Swapping nanobody side chains against a RapZ C-terminal domain

The target is a RapZ C-terminal domain-containing protein from Bacteroidota, and the sequence here may be just one domain of it. Its site is a mostly helical surface where charged residues border a hydrophobic patch.

Target sequence: MAKLNINVRSFSYKKGIPTDPTGNGGGFVFDCRGILNPGRIQEYKTLTGRDEEVKKYLETETKIAVFLEGVFQLVDISIEDYLNRDFENLEINFGCTGGQHRSVYSADATAKHIQEKFPEAQVTLHHVVQEAKNWVNEAY

Starting nanobody, 113 residues: QVQLQESGGGLVQAGGSLRLSCAASGNIFSTYTMGWYRQAPGKEREFVAAIVGFGRTNYADSVKGRFTISRDNAKNTVYLQMNSLKPEDTAVYYCASLPKDYWGQGTQVTVSS

This is the structural model for those sequences.
């Protein structure tokens, strides 16, 4: 019985949508740029969507929580179907302009949601831009 | 339109506890971040606590370890359990949907020394 691999990624639209290294060609790309950008706030320019101050801002000052509840409803449909049909891979991508705040938060929250609800699936989480920068962000 | 109604305020001695409730009407409760704010006389309204629909919580530094926010989606209700109350916790406490779309009318909490 094949185990479903769910690849959750954050990316930057400045760098482009990441390619699917598995070649299966399916899944989701969510555009987080409709959510208020924490990077407009000076104190957050060197922080990421993993820092508590940014998380609090996103959760209390933006509609990211409402956005993610919608994301969870959509991805759950595919995950349930894939598990029943022994599909091997599902891609779930979150983009924002910098790949630093909104997409990082969204990917983290979604990976946690999937791990808790679908423990039989294997979740792999990559923050494409932040991992390439070793999580070091310059003020601008 | 969503309406929020706080209850559970009152007079309590320092060191005591109160539990505030916020009942919501309407269909949008479960997806919104819900929060508690407070306003002491002569001061601006300040953040106390928030709870996201998928469970994450945030607290102001001044209340961490003493206050607990929770929600019961079946009852469309948010709670604020306030322990180890201090006179400086005296304020009108407001429930809100976040980002700041709807507010309750407030409930008075008075902590005597």
């Amino acid at each position: 019985m094949a185990k479903l691999n769910i690849n959750v990624r954050s990316f930057s639209y400045k760098k482009g949508i990441p390619t699917d290294p598995t070649g299966n060609g399916g899944g989701f790309v969510f555009d987080c740029r409709g959510i208020l950008n924490p990077g407009r706030i000076q104190e957050y320019k060197t922080l990421t969507g993993r820092d508590e101050e940014v998380k609090k801002y996103l959760e209390t000052e933006t509609k990211i929580a409402v956005f993610l509840e919608g994301v969870f409803q959509l991805v759950d449909i595919s995950i349930e179907d894939y598990l029943n049909r022994d599909f091997e891979n599902l891609e779930i991508n979150f983009g924002c302009t910098g790949g630093q705040h909104r997409s990082v938060y969204s990917a983290d929250a979604t990976a946690k949601h999937i791990q808790e609800k679908f423990p039989e699936a294997q979740v792999t989480l990559h923050h494409v831009v932040q991992e390439a920068k070793n999580w070091v962000n310059e003020a601008y | 339109q969503v309406q929020l109604q706080e209850s559970g305020g009152g007079l309590v001695q320092a060191g005591g506890s109160l539990r505030l409730s916020c009942a919501a009407s309407g269909n949008i409760f479960s997806t919104y971040t819900m929060g508690w704010y407070r306003q002491a006389p002569g001061k601006e309204r300040e953040f106390v606590a928030a709870i996201v629909g998928f469970g994450r919580t945030n607290y102001a530094d001044s209340v961490k370890g003493r206050f607990t926010i929770s929600r019961d989606n079946a009852k469309n209700t948010v709670y604020l359990q306030m322990n180890s109350l201090k006179p400086e916790d005296t304020a009108v406490y407001y429930c809100a949907s976040l980002p700041k779309d709807y507010w309750g009318q407030g409930t008075q909490v008075t902590v005597s020394s």

Numbering runs sequentially along each chain, without an antibody scheme. On the target, the site includes acidic E52, E59, E61 and E69, basic K55, K56 and K63, and polar T60 and T62. The hydrophobic side has A65, V66, L68, F72, Y105 and A109.

All the structures and binding outcomes here are computed, and none is measured. Every swap is in the nanobody, and each design is compared with the parent sequence, meaning the best one so far.

Design 1. The T31H/P99S variant's predicted affinity drops sharply, and the model cannot place it reliably. In the parent sequence, CDR1's T31 rests against target E69, while CDR3's P99 lies along target E61, T62 and K63. Serine may loosen a loop that proline holds stiff, or histidine may fit poorly. Neither swap is kept.

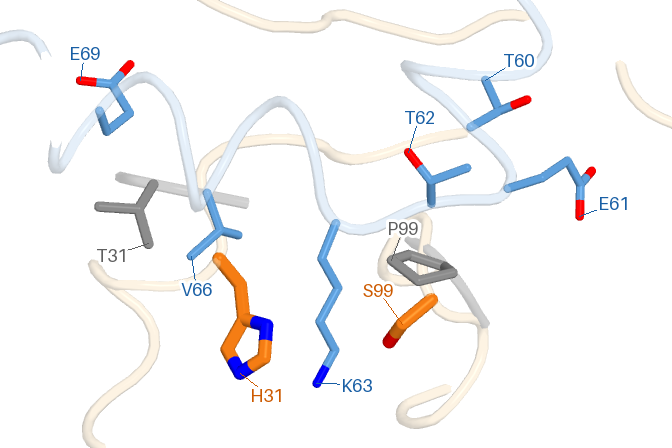
P99S and T31H laid onto the parent's pose near target E61, T62, K63 and E69, with old side chains gray, new ones orange and target residues blue. In every panel, a dashed line is a polar contact in that particular model; the discussion ignores those that don't recur across predictions.

Design 2. In simulations, T31A/Y32F/R56K is predicted to bind far less favorably than the parent sequence, with no dependable docking position. CDR2's R56 normally forms salt bridges with target E52 and E59, close to the like charge of K55. Lysine keeps the charge but lacks arginine's broad, forked tip, which may matter for reaching both acids. The CDR1 swaps also trim side chains touching target E69 and V66, so the cause is unclear.

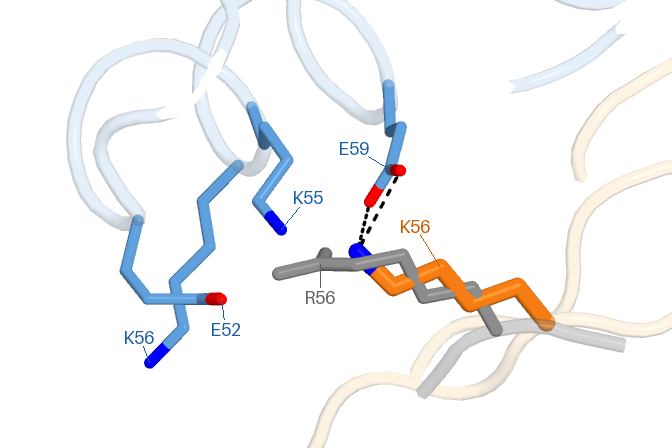
R56K beside target E52, K55, K56 and E59.

Design 3. Per the model, T33I/G53S/D101I probably impairs recognition severely, leaving the bound position uncertain. T33 in CDR1 hydrogen-bonds to the backbone of target E59, and isoleucine has no hydroxyl to offer. That is a plausible culprit, since G53 and D101 only graze target E69 and K63, respectively.

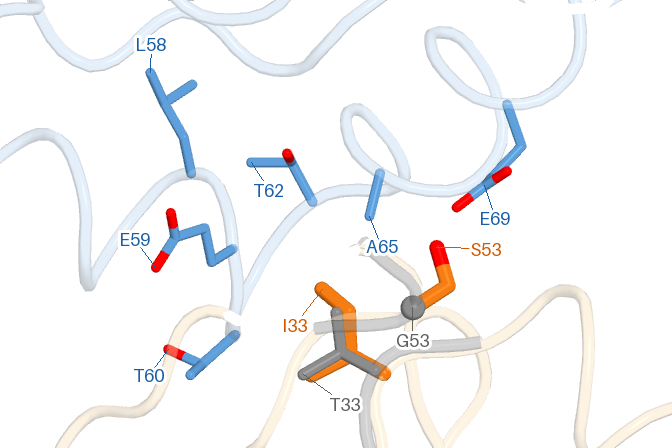
T33I and G53S overlaid on the parent's pose around target E59, T60 and E69.

Design 4. Think of Y32F/G53I/P99Q as a major downgrade to predicted binding, with no trustworthy complex to inspect. Y32, which touches target V66, loses its hydroxyl, and a branched side chain replaces glycine next to target E69. Flexible glutamine also replaces the compact proline along target E61 to K63. Crowding or altered loop shape could be responsible.

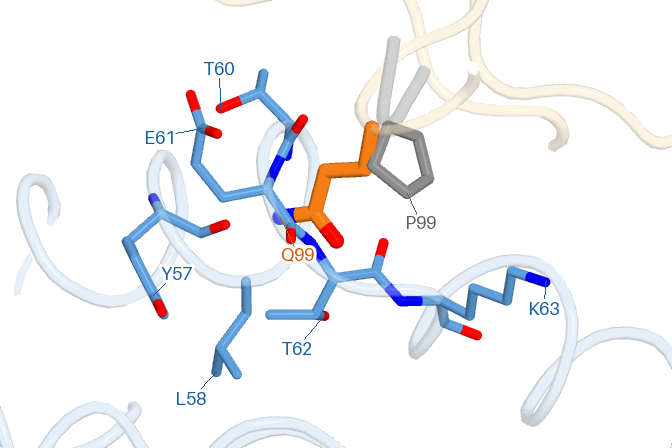
P99Q superimposed on the parent's pose by target E61, T62 and K63.

Design 5. The V52T/G53S variant's predicted affinity is roughly maintained. In CDR2, threonine is shaped like valine and stays against target E59, while S53 adds a hydrogen bond to target E69. Nanobody D101 gains a salt bridge with target K63, but nanobody F54 loses its backbone hydrogen bond and side-chain contact with E69. The gains and losses may cancel, and the starting sequence remains the parent.

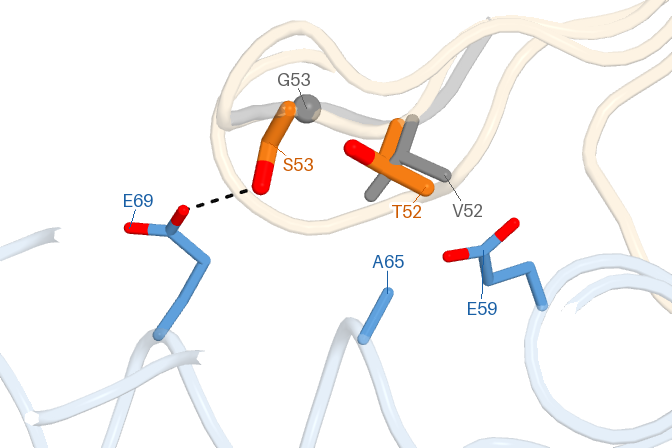
V52T and G53S with target E59, A65 and E69.

Design 6. In simulations, G53P/N58I/L98N is predicted to bind more favorably than the parent sequence. Where glycine hardly reaches the target, P53 sits against A65 and E69 and may stiffen CDR2. I58 gives up a hydrogen bond to target E59 but lies against both K56 and E59, whose long stems can accommodate a nonpolar neighbor. In CDR3, N98 touches target T60 as leucine did.

Elsewhere, nanobody K100 gains a salt bridge with target E61, and nanobody F54 reaches target Y105 while losing its backbone hydrogen bond to E69. No single swap can take the credit, and all three go into the new parent sequence.

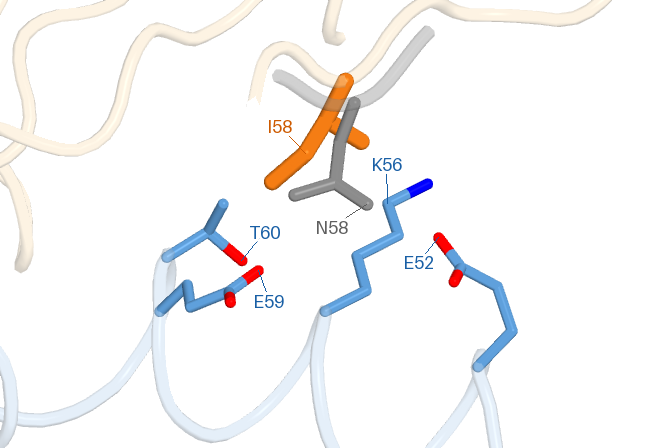
N58I near target E52, K56, E59 and T60.

Design 7. Per the model, Y32N/R56N/I58L probably damages recognition badly, and no convincing binding mode emerges. Short, neutral asparagine cannot replace R56's salt bridges to target E52 and E59. The design also removes the ring beside target V66 and changes the branching against target K56, either of which could add to the loss.

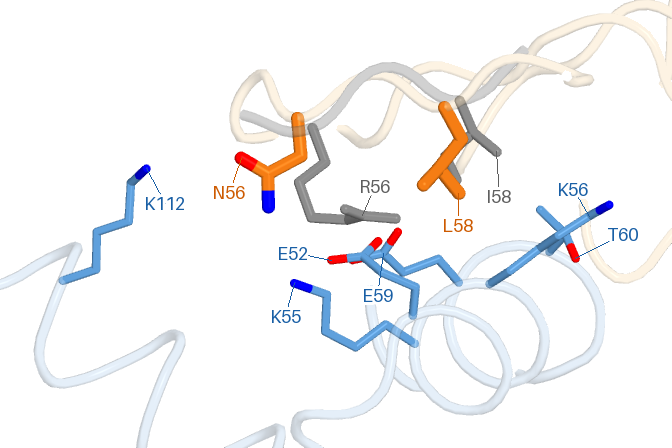
R56N and I58L alongside target E52, K55, K56 and E59.

Design 8. Think of T33R/P99N as a steep step down in predicted binding, with its placement unresolved. Arginine might seem a natural partner for target E59, but T33 bonds to that residue's backbone, a close approach that probably suits a short side chain. P99N meanwhile removes the ring lying along target E61 to K63.

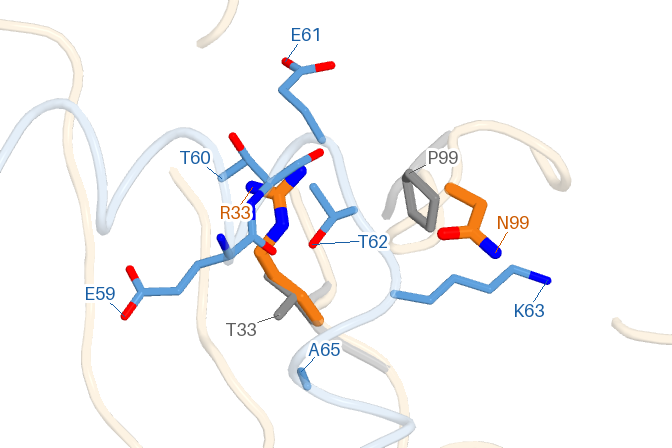
P99N and T33R laid over the parent's pose near target E59, E61, T62 and K63.

Design 9. The P53K/R56H/K100R variant's predicted affinity falls a long way, and the model settles on no clear complex. Histidine is shorter than arginine and mostly uncharged, so it is a poor partner for target E52 and E59. Lysine also replaces the compact proline against target A65 and E69. K100R, which keeps the positive charge by target E61, looks the mildest swap.

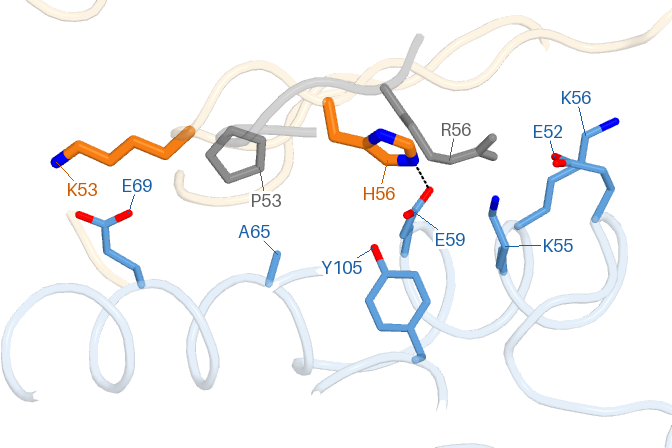
R56H and P53K among target E52, E59, A65 and E69.

Design 10. In simulations, V52T/R56L/P99L is expected to bind much less favorably than the parent sequence and finds no reliable orientation. V52T was tolerated in design 5, which shifts suspicion to the leucines. One removes the charge paired with target E52 and E59, and the other adds bulk against target E61 to K63.

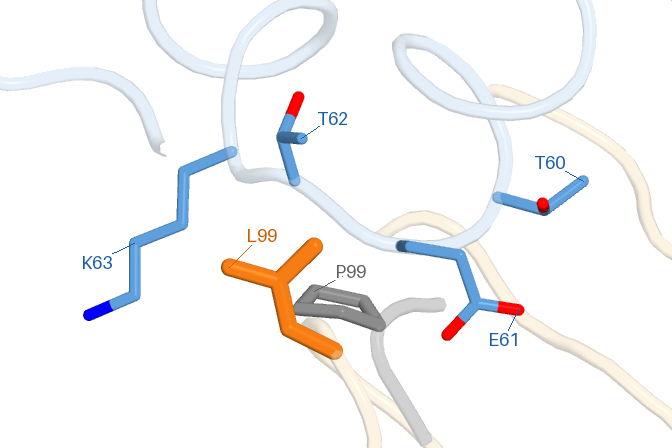
P99L next to target T60, E61, T62 and K63.

Design 11. Per the model, T31I/P99A probably enhances recognition. I31 stays against target E69 with more nonpolar surface, though the parent's backbone hydrogen bond from position 31 to target V66 disappears. A99 keeps target E61 and T62 but lets go of K63, and nanobody N98 loses target T60.

These contacts don't explain the gain. Alanine may let CDR3 settle more comfortably, or isoleucine may be the better fit in CDR1. Either way, proline is not essential at 99, and both swaps join the parent sequence.

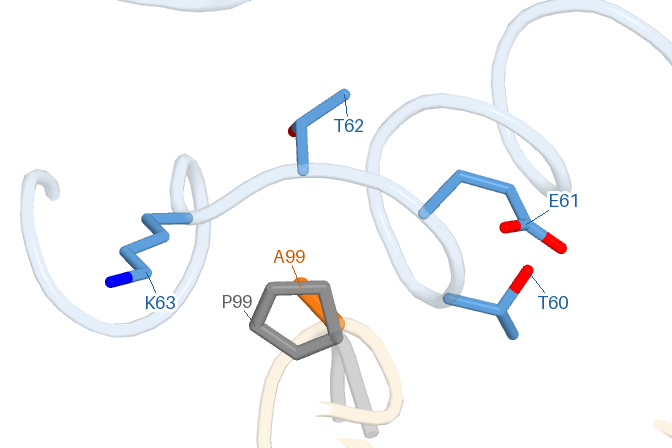
P99A against target T60, E61, T62 and K63.

Design 12. Think of I31K/R56K as a large downgrade to expected binding, with no credible docked structure. Lysine at 31 could in principle pair with target E69, and lysine at 56 keeps the charge facing target E52 and E59. Matching charges is evidently not enough for the model, so side-chain shape probably matters at one or both positions.

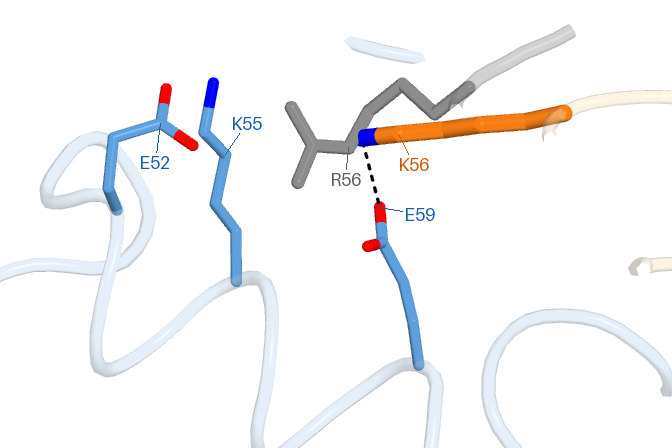
R56K with target E52, K55 and E59.

Design 13. The V52N/P53H variant's computed affinity decreases steeply, and its position on the target is uncertain. Asparagine changes the branched shape that valine and threonine both present to target E59. Histidine puts a larger ring by target A65 and E69 and removes proline's backbone constraint. Either could disturb CDR2.

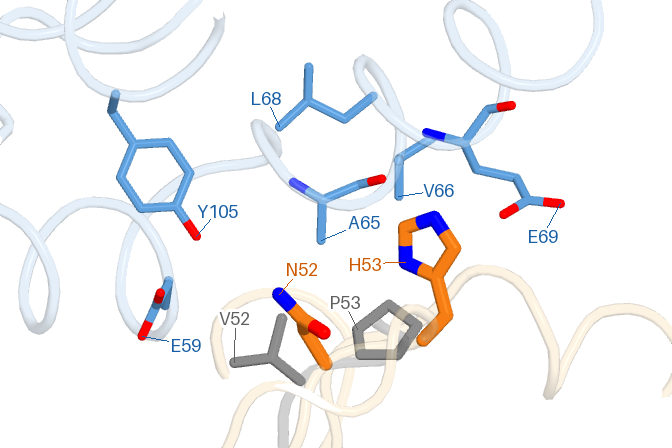
P53H and V52N around target E59, A65 and E69.

Design 14. In simulations, Y32R/F54Y is predicted to bind about as favorably as the parent sequence. Y54 keeps phenylalanine's contacts with target A65, L68, E69 and F72, and now touches and hydrogen-bonds to target Y105. R32 only brushes target V66, where tyrosine made fuller contact. Nanobody A99 trades its contact with target E61 for a backbone hydrogen bond to T60. A gain at 54 may offset a loss at 32, and neither swap is carried forward.

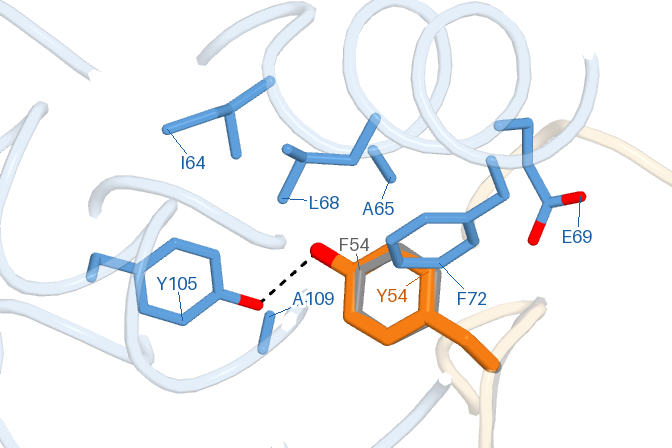
F54Y amid target A65, L68, E69, F72 and Y105.

Design 15. Per the model, R56L/A99F probably weakens recognition drastically, and no well-defined complex forms. Leucine again cannot make salt bridges with target E52 and E59. Phenylalanine also asks for much more room than alanine occupies against target E61 and T62.

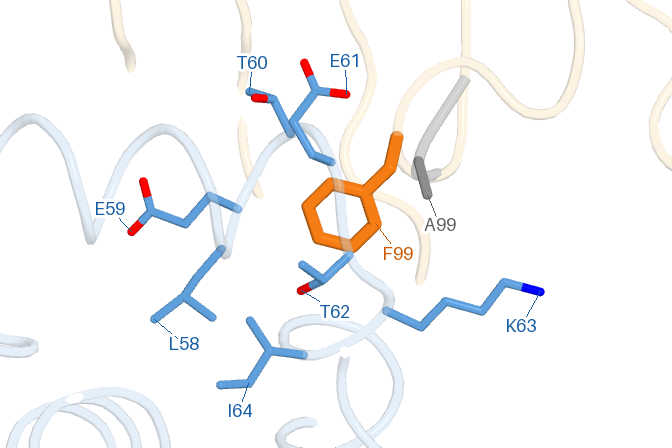
A99F placed on the parent's pose beside target T60, E61, T62 and K63.

Design 16. Think of I31T/V52T/P53F as a big downgrade to modelled binding. The threonines keep their respective contacts with target E69 and E59. F53, however, spreads over target A65, L68, E69 and F72, and nanobody F54 loses A65, L68 and F72. The neighboring rings seem to compete for one patch, although undoing T31I may also cost something.

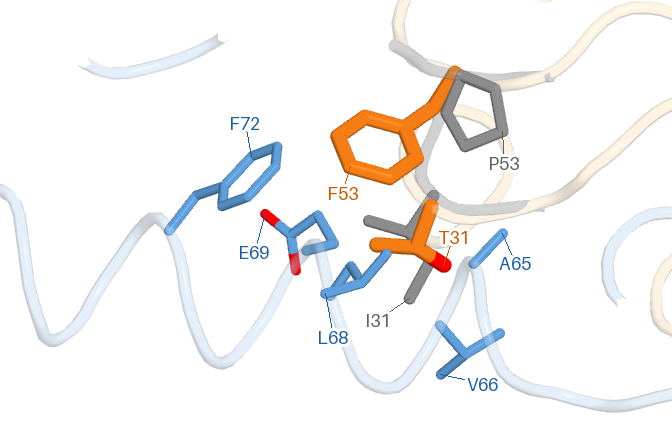
P53F and I31T by target A65, V66, L68, E69 and F72.

Design 17. The Y32V/N98L variant's predicted affinity decreases. V32 still touches target V66, and L98 skims target K63 and V66 just as asparagine does. The contacts offer no explanation, though a smaller side chain at 32 or the return to leucine at 98 could subtly change how the loops sit.

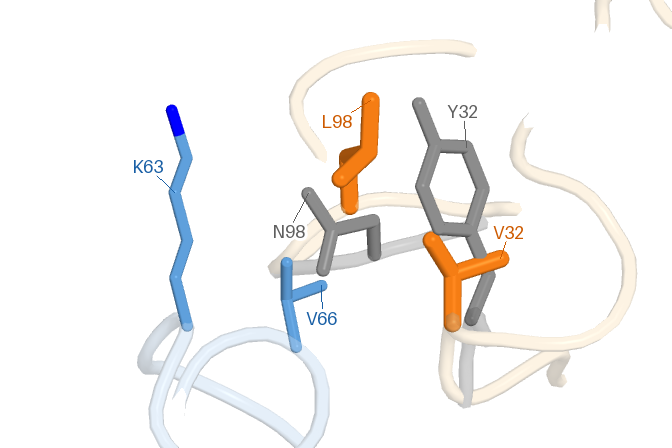
N98L and Y32V near target K63 and V66.

Design 18. In simulations, I31V/R56H/K100R is expected to bind far less favorably than the parent sequence. V31 stays against target E69, and R100 retains the salt bridge with target E61. H56 manages a hydrogen bond to target E59, but the salt bridges to E52 and E59 are gone. That makes position 56 the likeliest cause.

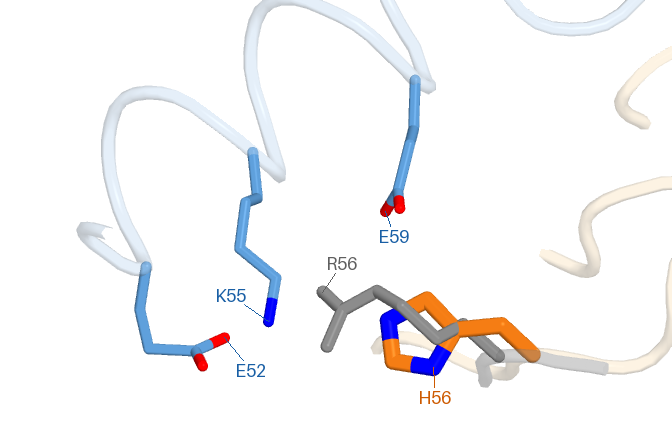
R56H facing target E52, K55 and E59.

The best overall is design 11, which carries T31I/G53P/N58I/L98N/P99A relative to the start. It is predicted to bind far better than the starting nanobody, with moderate confidence in the modelled interface.

Final sequence: QVQLQESGGGLVQAGGSLRLSCAASGNIFSIYTMGWYRQAPGKEREFVAAIVPFGRTIYADSVKGRFTISRDNAKNTVYLQMNSLKPEDTAVYYCASNAKDYWGQGTQVTVSS

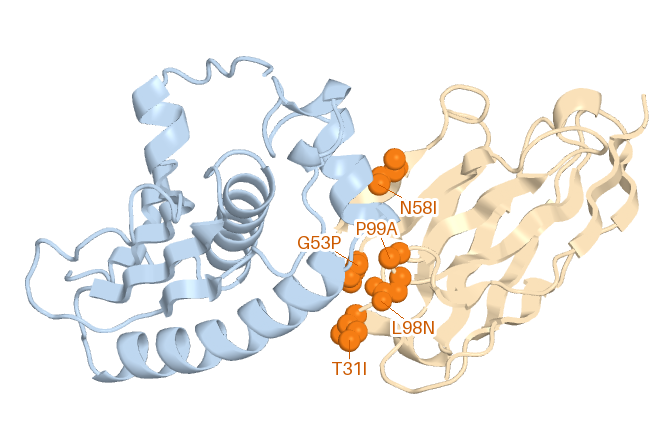
The whole final complex, with the target pale blue, the nanobody pale orange and side chains that differ from the start as orange spheres.

So what does this target want? The predictions favor arginine at nanobody position 56, bridging target E52 and E59. Every design replacing it, even with lysine, fares far worse, although each has other swaps too. Around target E59 they also favor T33 for its backbone hydrogen bond, valine or threonine at 52, and isoleucine at 58, which joins framework F47 against target K56.

For the target's A65, L68 and F72 patch, the predictions favor an aromatic ring at nanobody position 54, phenylalanine or tyrosine, with compact proline at 53. The best design places I31 against target E69 and Y32 against V66. Its CDR3 has asparagine at 98, small alanine at 99 against target E61 and T62, and salt bridges from K100 to target E61 and from D101 to target K63.

The models argue against bulky residues at 53, large or polar ones at 99, losing the hydroxyl at 33, and adding a positive charge merely because a glutamate is nearby. Since the swaps always come in groups, these preferences for individual positions remain inferences.